Client: A proline between two cysteines, with a tyrosine beside it, marks this site on a glutaredoxin domain-containing protein from Puccinia.

The target is: MSQDLAQKIEEIITKSAVVVFSKSHCPYCVKAVKTLKEIGREPVVVELDLVDEGEAQHEYIKKKTGQRTVPAIFIKTKFVGGNSELQALHADKQLEKMFE

My starting antibody Fv is: VH: QVQLVQSGAEVKKPGSSVKVSCKASGYTFTDYFMHWVRQAPGQGLEWIGVISLKIDLDAYNQKFKGRATITADKSTSTAYMELSSLRSEDTAVYYCARVKYDQDEDHIKDTVWGQGTLVTVSS VL: QIQLTQSPSSLSASVGDRVTITCSASSSVSYIYWYQQKPGKAPKAWIYKTSNLESGVPSRFSGSGSGTDYTLTISSLQPEDFATYYCQQFYGAPMTFGGGTKVEIK

Predicted starting complex, target first:
Amino acid sequence: MSQDLAQKIEEIITKSAVVVFSKSHCPYCVKAVKTLKEIGREPVVVELDLVDEGEAQHEYIKKKTGQRTVPAIFIKTKFVGGNSELQALHADKQLEKMFE
Amino acid sequence: QVQLVQSGAEVKKPGSSVKVSCKASGYTFTDYFMHWVRQAPGQGLEWIGVISLKIDLDAYNQKFKGRATITADKSTSTAYMELSSLRSEDTAVYYCARVKYDQDEDHIKDTVWGQGTLVTVSS
Amino acid sequence: QIQLTQSPSSLSASVGDRVTITCSASSSVSYIYWYQQKPGKAPKAWIYKTSNLESGVPSRFSGSGSGTDYTLTISSLQPEDFATYYCQQFYGAPMTFGGGTKVEIK
């Protein structure tokens, strides 16, 4: 895994208010993105199954977070977790506060 | 064994509504995704929408948004698709399809289809 | 919003022929799914994730492709293979289908 790959991923995480590392056929990723849009946030979506070197990118995310599945969600650089964690924040009315 | 048994054929007048049922057996109903797809006579397959109770997801083909309503009842393991303001071009066979997504293995396989429900819209 | 275009829309072939069906996506997709449908019957899942045969599908069927261009191939057509074949993809939750390819007896 190149340092350029890790830097590219960290840049996306740092420059984006919210980024969802996703796979295009994953319905849990669809739900996460839908929830973010419902609160007025348009996530940067990285479709790991469609991008060049996506398997290596996913391995980096797994090592960084300890989470092996998609979606992997970062808000304001902070790792939130997957869809279950996002929905829990939303149900507790804490999701919008993550952007403050 | 996984089975999807749909309600019987219906004949409807323009402007009315139809509600098609899809009773599931042989799997944990709430763990999977139920899609609805239609096929007009001599035509291809057209997606209507999807429901999942597990992740509280419903989504619709924009063509049908406002006319189609997909619901599910976990106590009877039954999914429903209701289409309102029917027109003659809504004449089609309506299918439910159970889609199995494995998040850990990241794959979809073993999609199962119901037998279809013919809905005829004529004056 | 991905559109799938199948080619040809129909074909006539003889038992024993090699048949190739194409499916082109309007933008890059990861995986294509294939369904077989016989007249008056529901579709059957046939190939998943581009190249994997569903249980019970004969080894004469194969799938391949990447990006925007995908194929289903039947190496030696059999009488039971005369059907309509649909390609399909998931982009998020939606199922998007190609227009179908009808394989008929010549």

Consultant: That proline is target P27, in a patch running from H25 to Y28. I number each chain sequentially and mark the antibody's heavy and light chains HC and LC; unmarked residues are the target's. Every structure and binding effect here is computed rather than measured.

Client: Would the HC Q103Y + LC G92N mutant lose grip on the target?

Consultant: Yes, its predicted grip loosens greatly. HC Q103 lies against Y28 and T69 and hydrogen-bonds to the V70 backbone, while LC G92 bonds backbone to backbone with S24. Larger residues may disturb either fit, but the mutant cannot be placed reliably.

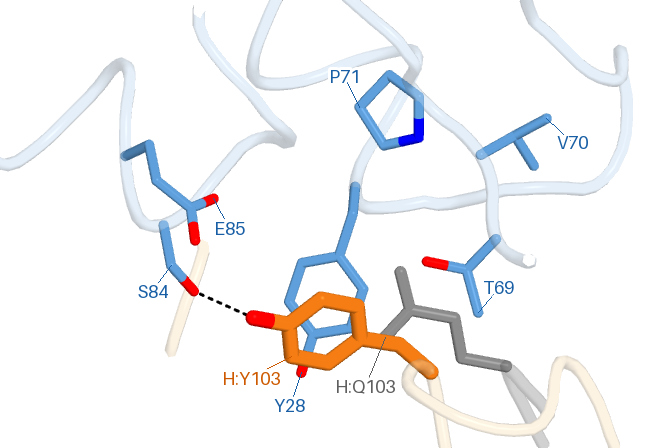
HC Q103Y, old side chain gray and new orange, with target Y28, T69, V70, P71, S84 and E85 in blue. Here and below, any dashes link polar atoms that lie close in one sampled model; the discussion ignores those that don't recur across predictions.

Client: Is HC D56Q + LC V29F a gain in affinity?

Consultant: No, predicted affinity is about unchanged, so the start stays. HC Q56 loses the salt bridge to K31 but keeps the backbone hydrogen bond, suggesting the charge is dispensable. Either residue at LC 29 only grazes L50.

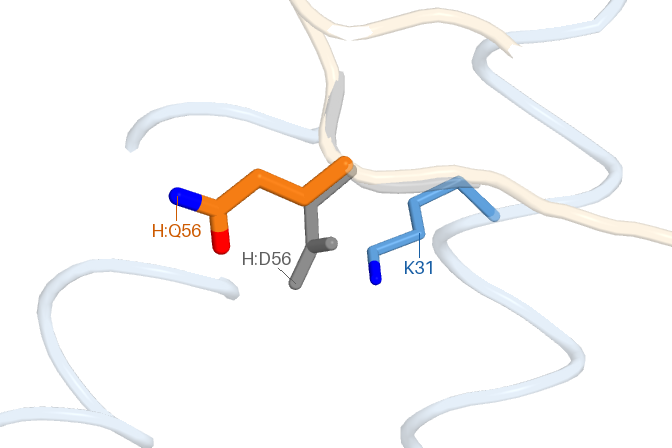
HC D56Q beside target K31.

Client: Does binding rise after HC I108W?

Consultant: Yes, it rises sharply in the prediction, making this the running best. Isoleucine hardly reaches H25, whereas tryptophan hydrogen-bonds to its backbone and rests on P27. The broad ring with its NH donor apparently outweighs the loss of H25's contacts with HC D106 and LC F90.

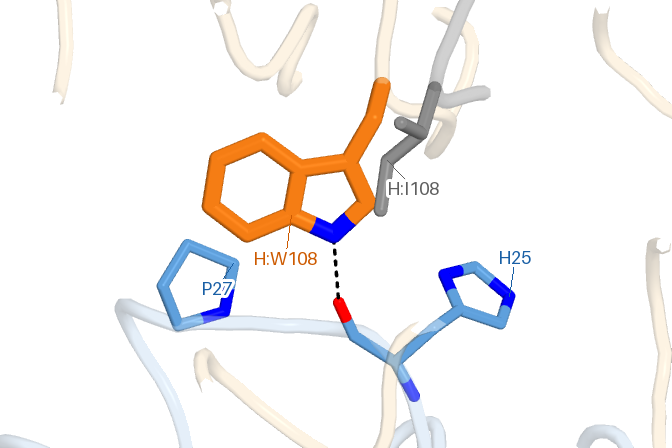
HC I108W with target H25 and P27.

Client: What happens if we go with HC F33Y + HC Y101A?

Consultant: Predicted binding gets much weaker. HC F33 sits on P27, and HC Y101 covers H25 through Y28. Alanine probably strips away that cover, but the mutant's placement is uncertain and neither change is tested alone.

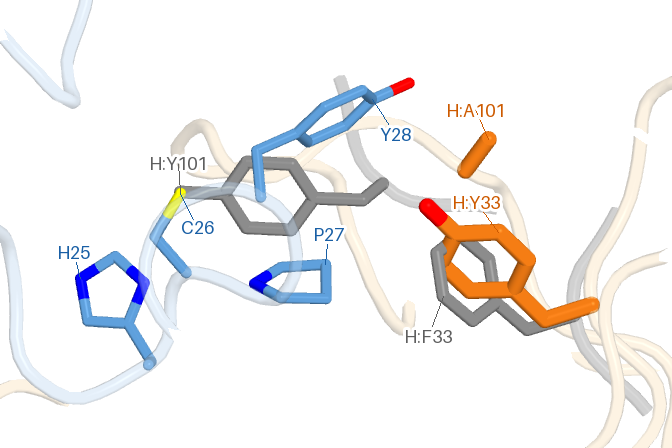
HC F33Y + HC Y101A laid onto the earlier design's pose, with target H25, C26, P27 and Y28.

Client: What happens to binding in the HC L57Y + LC G92Q mutant?

Consultant: It is expected to go down. HC 57 shifts from K31 to V30, and LC 92 loses its S24 bond. HC D58 also lets go of K34, and HC W108 loses its H25 bond. New contacts from LC Y91 to S24 and H25 apparently cannot compensate.

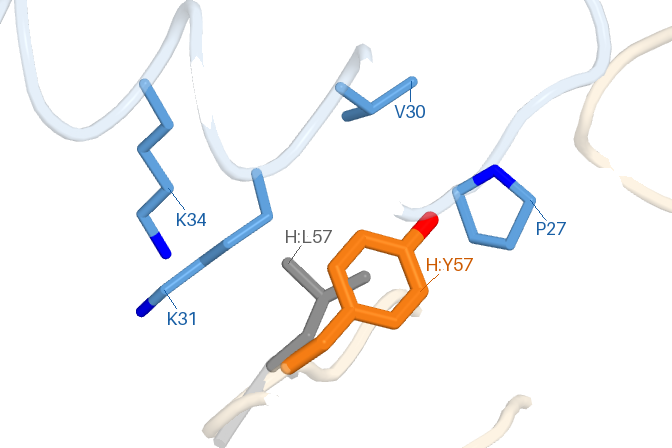
HC L57Y with target P27, V30, K31 and K34.

Client: Would HC I55E + LC G92S bind better or worse than the running best?

Consultant: Far worse, by prediction, with no dependable bound arrangement. HC I55 lies on the rings of P27 and Y28, a nonpolar surface likely to suit glutamate poorly. Replacing the glycine at S24 may contribute too.

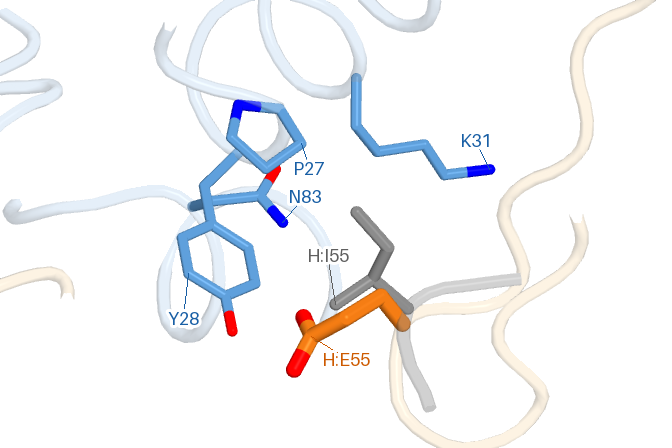
HC I55E with target P27, Y28, K31 and N83.

Client: Would HC L57Y + HC D58T loosen the grip?

Consultant: Yes, the modelled grip loosens greatly. Tyrosine again trades K31 for V30, threonine gives up the salt bridge and backbone hydrogen bond to K34, and HC D56 loses its K31 salt bridge. The loop seems to fit these helix lysines less well.

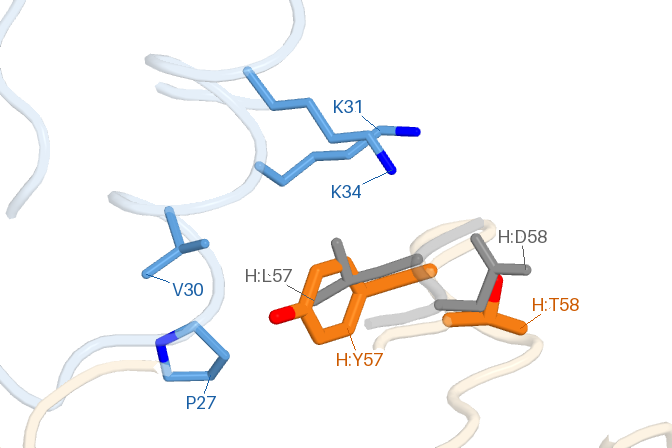
HC L57Y + HC D58T with target P27, V30, K31 and K34.

Client: Does HC W108I + LC G92T improve affinity?

Consultant: No, it greatly reduces predicted affinity. The tryptophan's hold on H25 and P27 disappears, although LC F90 regains H25. LC T92 loses the S24 bond and merely brushes V30. Given the earlier gain from tryptophan alone, its removal probably explains much of this.

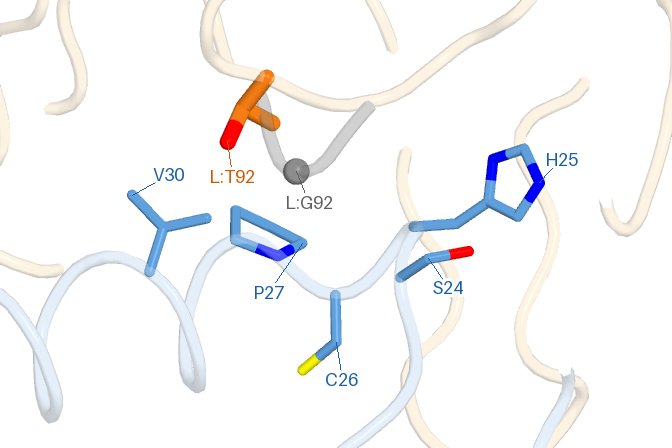
LC G92T with target S24, H25, C26, P27 and V30.

Client: Tell me whether binding rises after HC D104E + HC D106S.

Consultant: Yes, predicted binding rises, and both changes join the running best. HC D104 scarcely reaches R68 and T69, while glutamate, one carbon longer, forms a salt bridge with R68. HC S106 stays against K23, exchanging a salt bridge for a hydrogen bond. Either change could supply the gain.

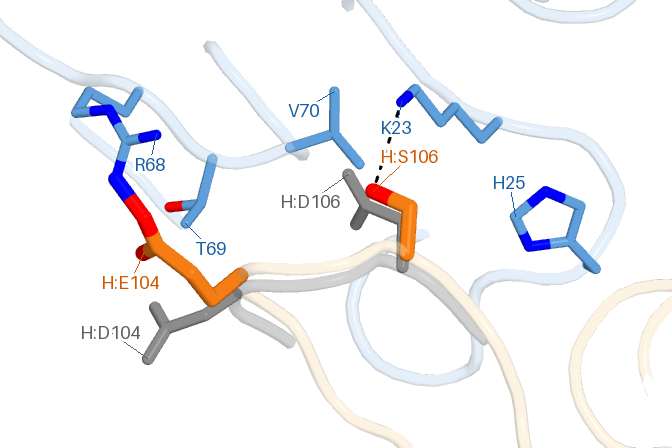
HC D104E + HC D106S with target K23, H25, R68, T69 and V70.

Client: What if we go with LC Y91A + LC P94Q?

Consultant: Computed binding improves, so this becomes the running best. LC 91 only skims S24 before and after, and LC 94 has no lasting target contact either way. The contacts do not explain this gain.

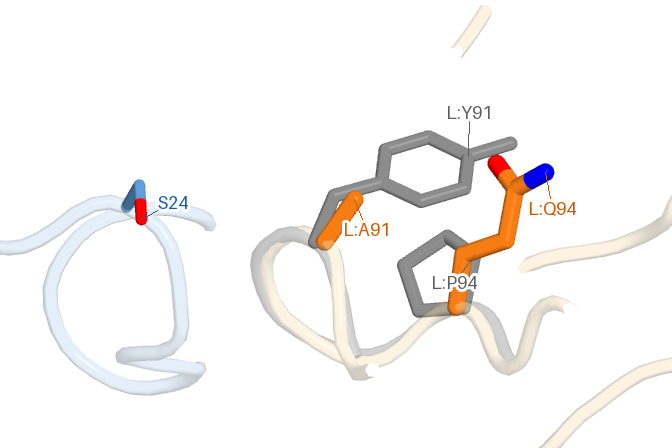
LC Y91A + LC P94Q with target S24.

Client: How does binding fare in the HC D58K + LC F90L mutant?

Consultant: It is predicted to go down. HC D58 by now only grazes K34; lysine gains a backbone hydrogen bond there, and LC A93 meets P27. LC 90 remains marginal to S24 and H25. Lysine near lysine may be unfavorable, but the contacts offer no clear cause.

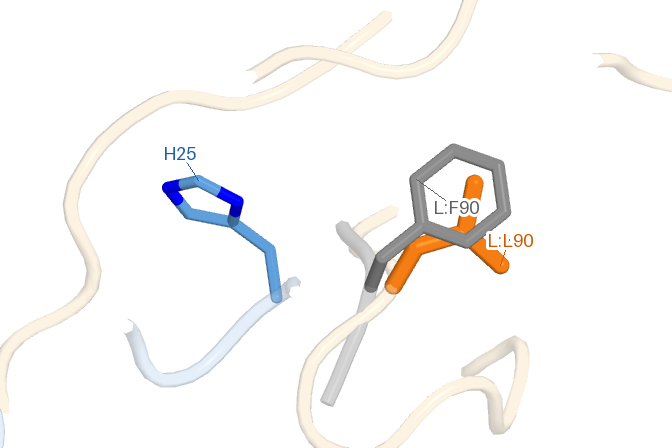
LC F90L beside target H25.

Client: Would HC S106Y bind better or worse than the running best?

Consultant: Neither; it is predicted to be about the same, so serine stays. Tyrosine lies against K23 and H58 and bonds to the R68 backbone. The hydrogen bond to K23 goes, as does HC Q103's to V70, so gains and losses plausibly cancel.

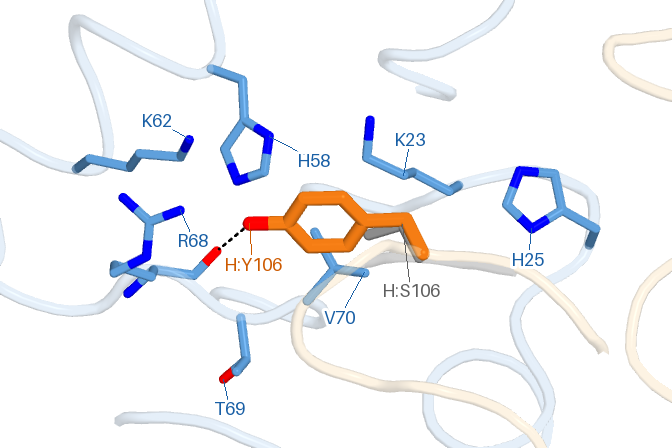
HC S106Y with target K23, H25, H58, K62, R68, T69 and V70.

Client: Would the LC S28T + LC S30D mutant lose grip?

Consultant: No, its modelled grip stays level, and neither change is kept. LC 28 just brushes L50 either way. LC 30 switches its hydrogen bond from D49 to H25, and LC Y31 adds another to H25. Placing aspartate close to the negative D49 may offset that benefit.

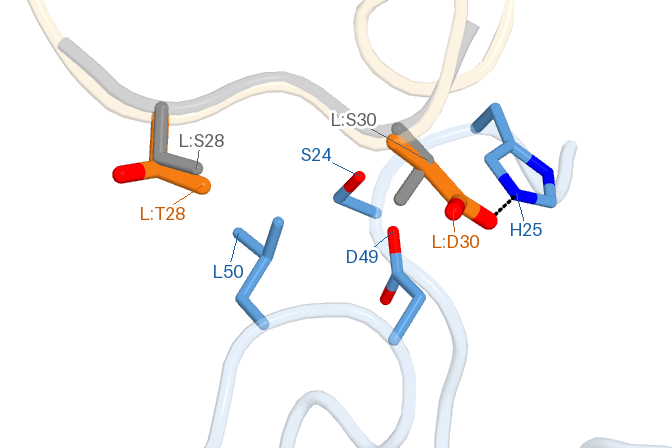
LC S28T + LC S30D with target S24, H25, D49 and L50.

Client: Is HC D58S + HC S106F a gain in affinity?

Consultant: No, predicted affinity is roughly unchanged, and the running best stands. HC S58 makes a backbone hydrogen bond to K34, LC A93 meets P27, and HC F106 spreads over K23, H58, T69 and V70. As with tyrosine, the ring appears to cost the hydrogen bonds to K23 and from HC Q103 to V70.

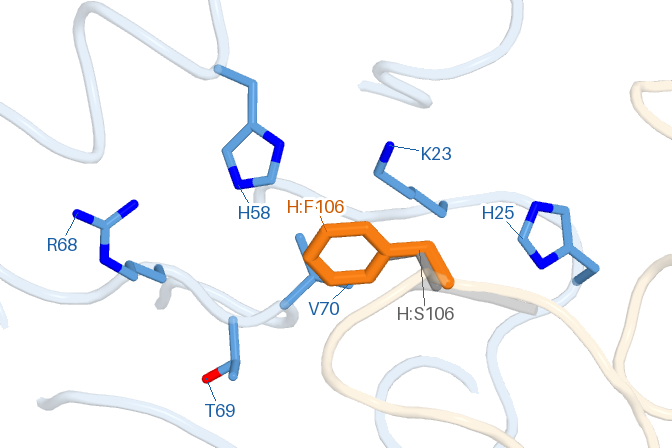
HC S106F with target K23, H25, H58, R68, T69 and V70.

Client: Does binding rise after HC D58W + HC W108T?

Consultant: No, predicted binding falls. HC 58 still hardly reaches K34, while HC T108 loses both H25 and P27, probably because it is too short. HC I55 also leaves P27, although HC F33 picks up Y28 and LC F90 picks up H25.

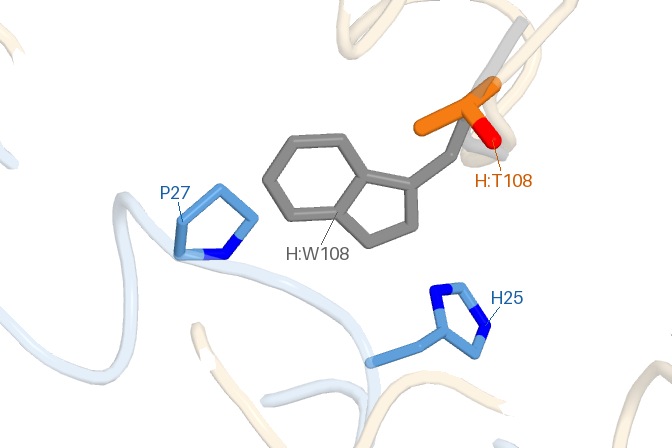
HC W108T with target H25 and P27.

Client: Which design comes out best overall?

Consultant: The one carrying HC D104E + HC D106S + HC I108W + LC Y91A + LC P94Q. It is predicted to bind far better than the start, with a confidently modelled interface.

Its sequence is: VH: QVQLVQSGAEVKKPGSSVKVSCKASGYTFTDYFMHWVRQAPGQGLEWIGVISLKIDLDAYNQKFKGRATITADKSTSTAYMELSSLRSEDTAVYYCARVKYDQEESHWKDTVWGQGTLVTVSS VL: QIQLTQSPSSLSASVGDRVTITCSASSSVSYIYWYQQKPGKAPKAWIYKTSNLESGVPSRFSGSGSGTDYTLTISSLQPEDFATYYCQQFAGAQMTFGGGTKVEIK

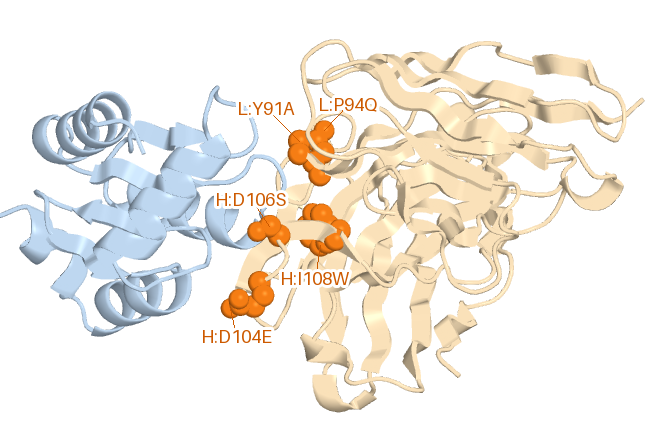
The whole final complex, target pale blue and binder pale orange, with side chains that differ from the start as orange spheres.

Client: So what does this target want from a binder?

Consultant: The predictions favor aromatic and nonpolar cover over H25 through Y28. The clearest case is tryptophan at HC 108, which combines packing with a hydrogen bond to the target backbone. HC F33, HC I55 and HC Y101 complete that cover, though their evidence comes from paired changes.

Around this core, they favor HC Q103 bonding to V70, leucine at HC 57 against K31, and small polar residues at HC 106 and LC 30 for K23 and D49. Glutamate at HC 104 can reach R68, although that bridge is not among the final design's main contacts. LC A91 and LC Q94 are favored as a pair, for unclear reasons.

They argue against shrinking HC 108 or HC 101, putting a charge at HC 55, placing tyrosine at HC 57, or replacing LC G92 beside S24. Every mutant lacking that glycine fares worse, though each carries a second change. Extra contacts at the rim, such as a ring at HC 106, bring no predicted gain when existing hydrogen bonds are lost in exchange.